# Reading substitutions in a minibinder against a NinB family protein

The surface this binder covers on its target, a NinB family protein, consists of helical stretches and the short loop between them, with hydrophobic, polar and charged side chains close together. The binder is a helical chain of 92 residues.

Target sequence: MKQVFRIISESVMKHCFTEIVKQYESGQVCSVVITDKNETRTQAQNRLYWLWLKQIKDKTGQDDDDLHVMFKRLFLAKIYARDDGEMAQLFESLNTLKRQPNYEQQVALPFAKRFLTTTQATTAQFSEYLNEIEVWAFKNGIALSIPDDLKWIKDDEKISIS

Starting binder sequence: MSKKAKKILSDVDFLNSVMVSKVQTLPNSAFADIRDSNDKLMALLMNMAENSKDVSDDEKKAIKKRIEKNKKELLKAAAKKRKEDEAEEALS

Every structure and every effect on binding here is computed rather than measured. Each trial alters the working design, meaning the best binder so far, and is judged against it.

## Phe14Tyr + Asp33Trp

Q: The Phe14Tyr + Asp33Trp variant and the starting design are predicted to bind about equally. True or false?

A: False; predicted binding is worse. Originally, binder Phe14 rests against target Pro110, Arg114 and Phe115, while binder Asp33 forms a salt bridge with target Arg99 and a hydrogen bond to Gln100. The variant cannot be placed reliably, and either substitution could be responsible.

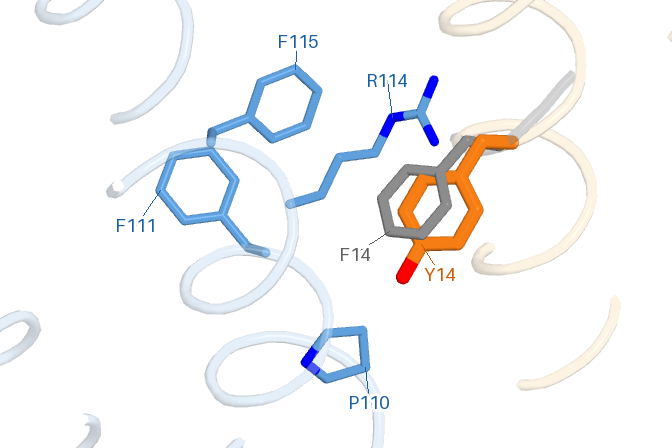
Phe14Tyr overlaid on the earlier pose, with the old side chain gray, the new one orange, and target Pro110, Phe111, Arg114 and Phe115 blue. In every panel, a dashed line is a polar contact in that particular model; the discussion ignores those that don't recur across predictions.

## Val20Ile + Lys71Asp

Q: Does the Val20Ile + Lys71Asp variant retain less predicted affinity than the working design?

A: Yes, it retains less. Neither Val20 in the binder's first helix nor Lys71 in its third touches the target consistently, and the variant's placement is uncertain. The contacts do not explain this loss.

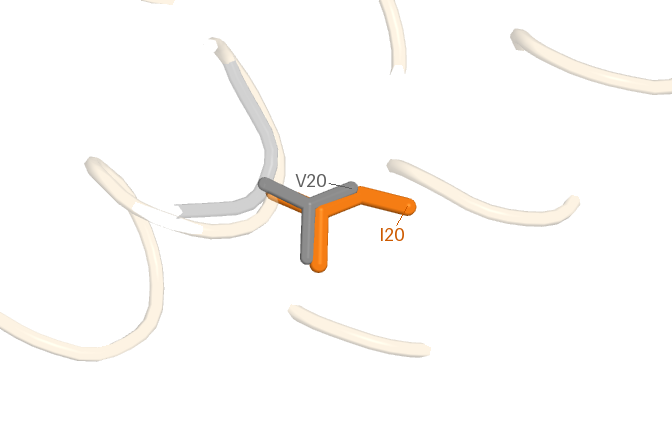
Val20Ile, with no target residue near enough to draw.

## Asp33Lys

Q: Does Asp33Lys bring about stronger binding?

A: No, modelled binding weakens, and no dependable complex emerges. This second-helix position now offers a positive charge to target Arg99, so repulsion plausibly replaces the salt bridge.

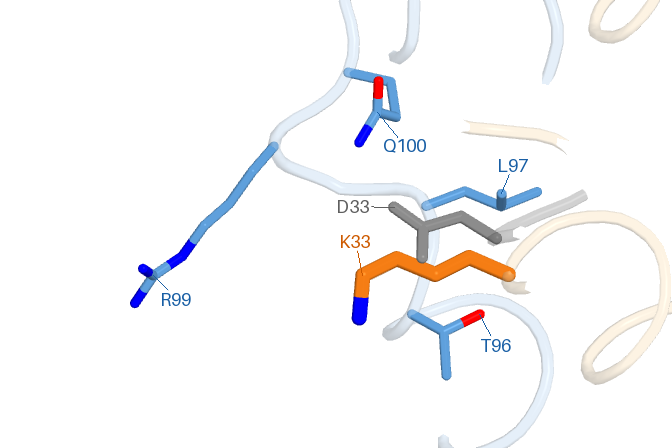
Asp33Lys beside target Thr96, Leu97, Arg99 and Gln100.

## Asp33Val

Q: In which direction does Asp33Val push binding?

A: Downward, in the prediction. Valine's contacts are unresolved, but its side chain can neither pair with target Arg99 nor hydrogen-bond to Gln100. Since a neutral replacement also suffers, losing aspartate's interactions seems costly even without repulsion.

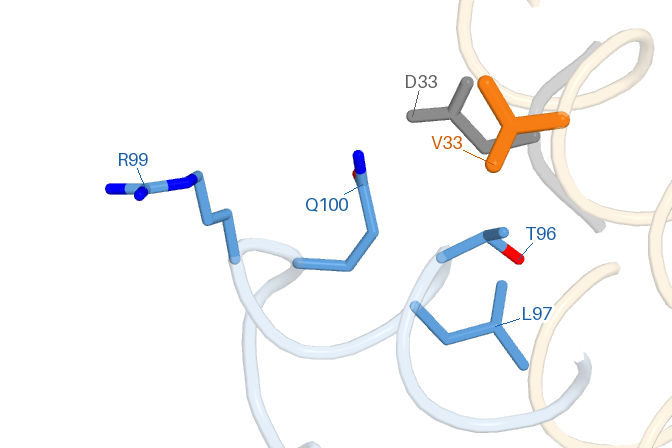
Asp33Val beside target Thr96, Leu97, Arg99 and Gln100.

## Leu15Ser

Q: Would Leu15Ser be a step backward for this binder?

A: Yes, predicted binding worsens greatly. Leu15, in the binder's first helix, leans on target Phe115, whereas the variant finds no convincing fit. Serine has no methyl group and may offer too little nonpolar surface to an aromatic ring.

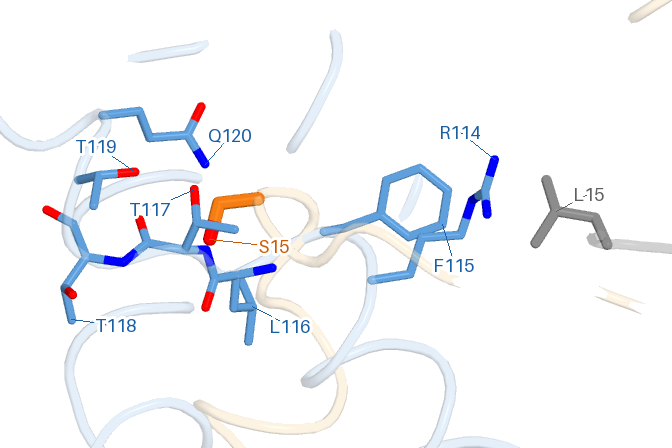
Leu15Ser overlaid on the earlier pose, near target residues including Arg114, Phe115 and Leu116.

## Leu15Tyr

Q: Leu15Tyr leaves predicted binding about the same. True or false?

A: False; it is far worse. No trustworthy arrangement shows what replaces leucine's contact with target Phe115. Tyrosine's long, rigid side chain may be too bulky for this space.

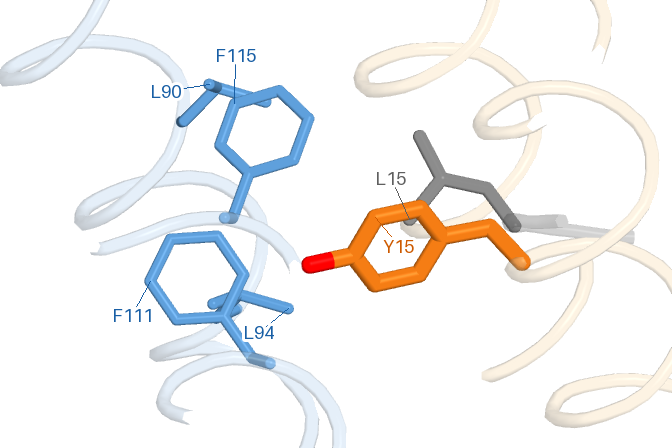
Leu15Tyr among target Leu90, Leu94, Phe111 and Phe115.

## Leu41Asn

Q: Does the Leu41Asn variant hold the target less tightly?

A: Yes, its computed affinity is lower. Leu41, in the binder's second helix, sits against target Leu90 and Ser93. Asparagine's position is unclear, but its polar amide is probably a poor partner for the target's leucine.

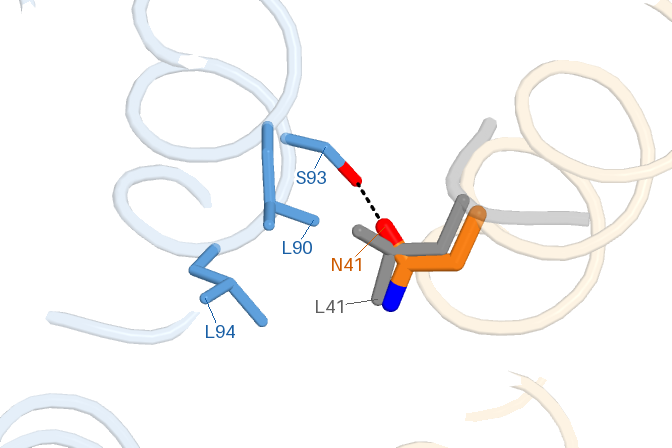
Leu41Asn facing target Leu90, Ser93 and Leu94.

## Asp36Glu + Leu44Ala

Q: Does Asp36Glu + Leu44Ala strengthen binding?

A: Yes, stronger binding is predicted, and both substitutions enter the working design. In the binder's second helix, Asp36 only grazes target Thr96, while the longer glutamate settles against it. Binder Ala44 keeps leucine's contacts with target Gln89 and Leu90.

Nearby, binder Lys40 gains a backbone hydrogen bond to target Ser93, and binder Leu41 and Leu45 reach target Leu94 and Leu90, respectively. Longer reach at one position and less bulk at the other may seat the helix better, though neither substitution can be credited alone.

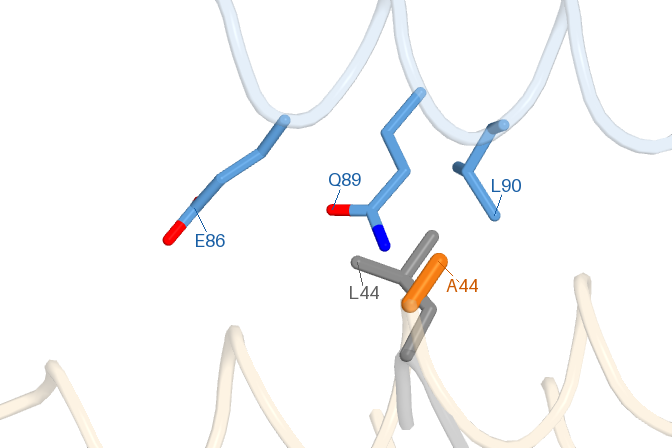
Leu44Ala facing target Glu86, Gln89 and Leu90.

## Lys40Leu

Q: Which way does Lys40Leu move binding?

A: Sharply downward, as modelled. Binder Lys40 lies against target Ser93 and makes that backbone hydrogen bond; the variant has no reliable placement. Leucine has the same backbone, so its branched shape or missing charge is the likelier problem.

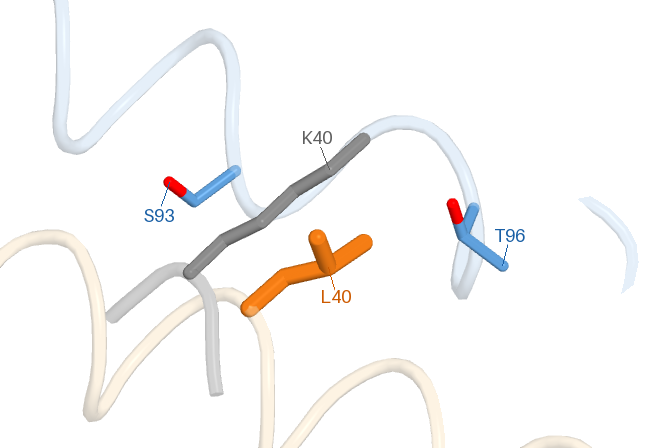
Lys40Leu beside target Ser93 and Thr96.

## Asn28Ala

Q: Would Asn28Ala set the binder back?

A: No, it is a predicted step forward and joins the working design. Neither residue makes lasting contact with the target, so contacts give no explanation. Alanine favors helices and might steady the start of the binder's second helix.

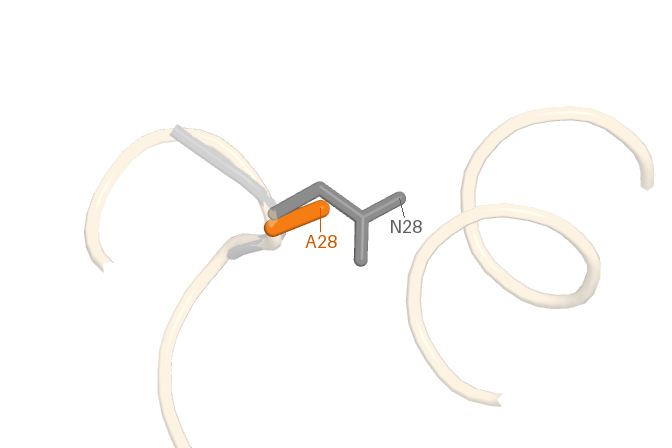
Asn28Ala, with no target residue close enough to show.

## Phe14Glu

Q: The Phe14Glu variant matches the working design in predicted binding. True or false?

A: False; it fares far worse and lacks a well-defined complex. The binder gives up the ring that covers target Pro110, Arg114 and Phe115. Glutamate could in principle pair with the arginine, but apparently cannot replace that broad nonpolar contact.

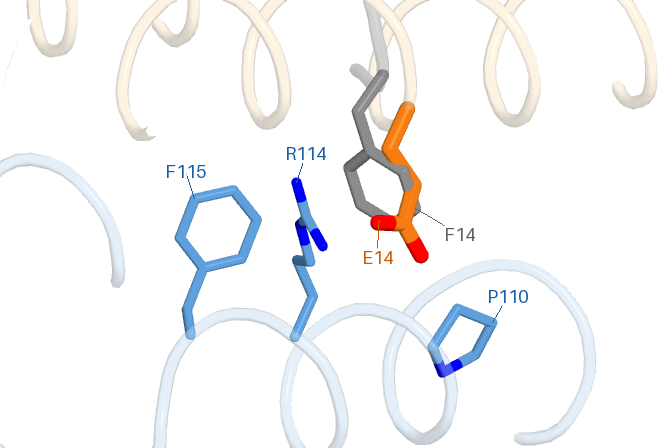
Phe14Glu against target Pro110, Arg114 and Phe115.

## Leu41Tyr

Q: Does the Leu41Tyr variant retain less affinity?

A: Yes, much less by prediction. In the working design, Leu41 nestles among target Leu90, Ser93 and Leu94. Tyrosine's contacts cannot be established, but crowding is plausible. Together with the asparagine result, this suggests that both size and hydrophobicity matter.

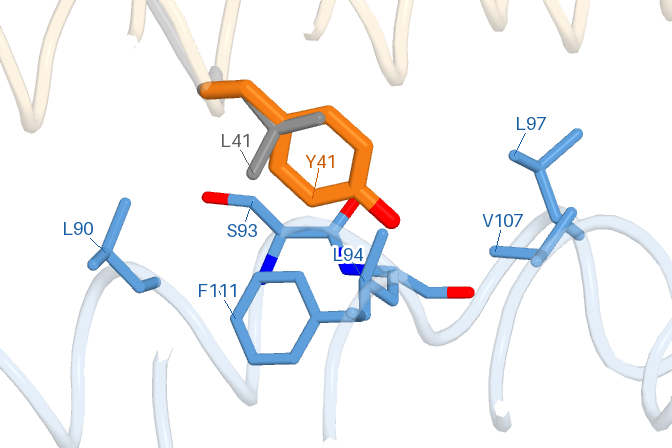
Leu41Tyr overlaid on the earlier pose, near target residues including Leu90, Ser93, Leu94 and Phe111.

## Ser37Asp

Q: Does Ser37Asp produce tighter binding?

A: No, expected binding weakens greatly. Ser37, in the binder's second helix, hydrogen-bonds to the backbone of target Ser93 and touches Leu97. The variant's geometry is uncertain, but a larger, charged group that cannot donate a hydrogen bond probably suits this close approach poorly.

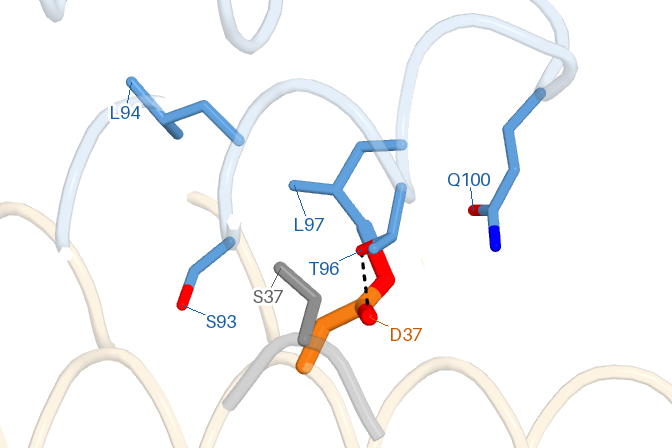
Ser37Asp beside target Ser93, Leu94, Thr96, Leu97 and Gln100.

## Leu15Met + Val18His

Q: In which direction does Leu15Met + Val18His push binding?

A: Downward, by prediction. Binder Met15 keeps the contact with target Phe115 and adds Phe111. Where binder Val18 merely brushes target Gln106, histidine hydrogen-bonds to that residue's backbone and touches target Pro110.

However, binder Phe14 loses target Pro110 and Phe115, and binder Lys22 loses target Val107. The longer side chains may gain their contacts at their neighbors' expense, although their separate effects are unknown.

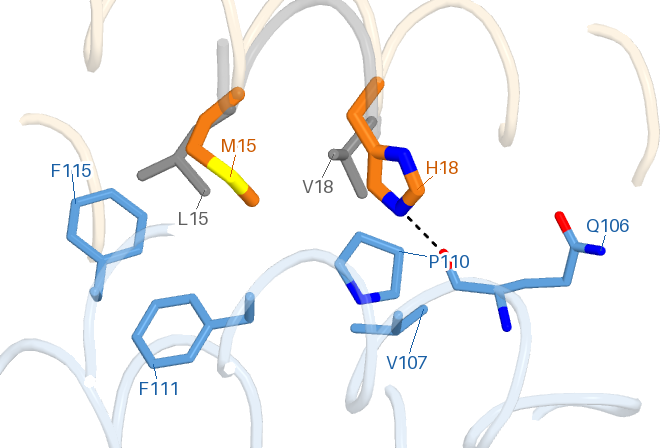
Leu15Met + Val18His with target Gln106, Val107, Pro110, Phe111 and Phe115.

## Leu15Thr

Q: Would Leu15Thr be a step backward?

A: No, it is a large predicted step forward, and it is kept. Binder residue 15 switches from target Phe115 to Phe111, and binder Phe14, Val18 and Met19 also gain contact with Phe111. A backbone hydrogen bond between binder Asp33 and target Thr96 is lost.

Threonine is more compact than leucine, methionine or tyrosine, yet has a methyl group that serine lacks. That balance may let the first helix close around target Phe111, though serine and tyrosine are tested in an earlier working design.

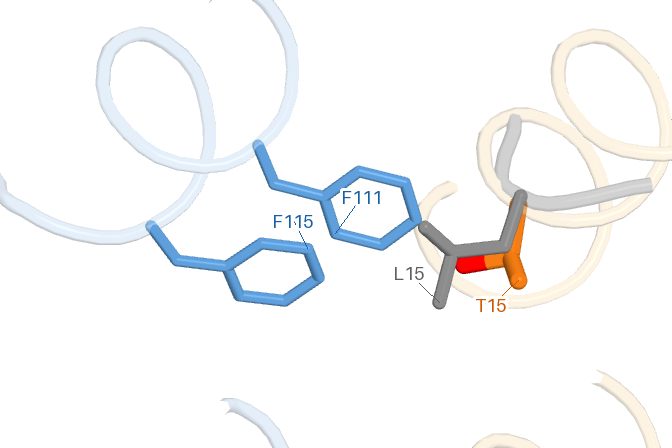
Leu15Thr beside target Phe111 and Phe115.

## Leu15Thr + Asn28Ala + Asp36Glu + Leu44Ala

The best design overall carries these four substitutions. Its interface is confidently modelled, and its predicted binding is far better than the starting design's.

Final binder sequence: MSKKAKKILSDVDFTNSVMVSKVQTLPASAFADIRESNDKLMAALMNMAENSKDVSDDEKKAIKKRIEKNKKELLKAAAKKRKEDEAEEALS

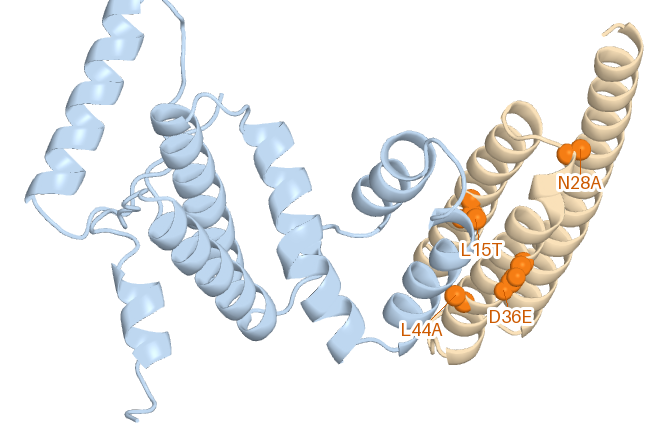
The whole final complex, with the target pale blue, the binder pale orange, and the side chains of Leu15Thr + Asn28Ala + Asp36Glu + Leu44Ala as orange spheres.

What does this target want from a binder? Along the binder's first helix, the predictions favor phenylalanine at 14 and compact threonine at 15, gathered with Val18 and Met19 around target Phe111.

Along the second helix, they favor aspartate at 33 for target Arg99 and Gln100, a small hydrogen-bond donor at 37 and lysine at 40 for target Ser93, and leucine at 41 for target Leu90 and Leu94. Binder Glu36 and Ala44 are favored as a pair, and Ala28 helps without steady contact.

The predictions argue against a negative charge at binder position 14 or 37, serine or tyrosine at 15, removing the acid at 33, leucine at 40, and a polar or bulky replacement at 41. They also caution against adding contacts that cost neighboring residues their own.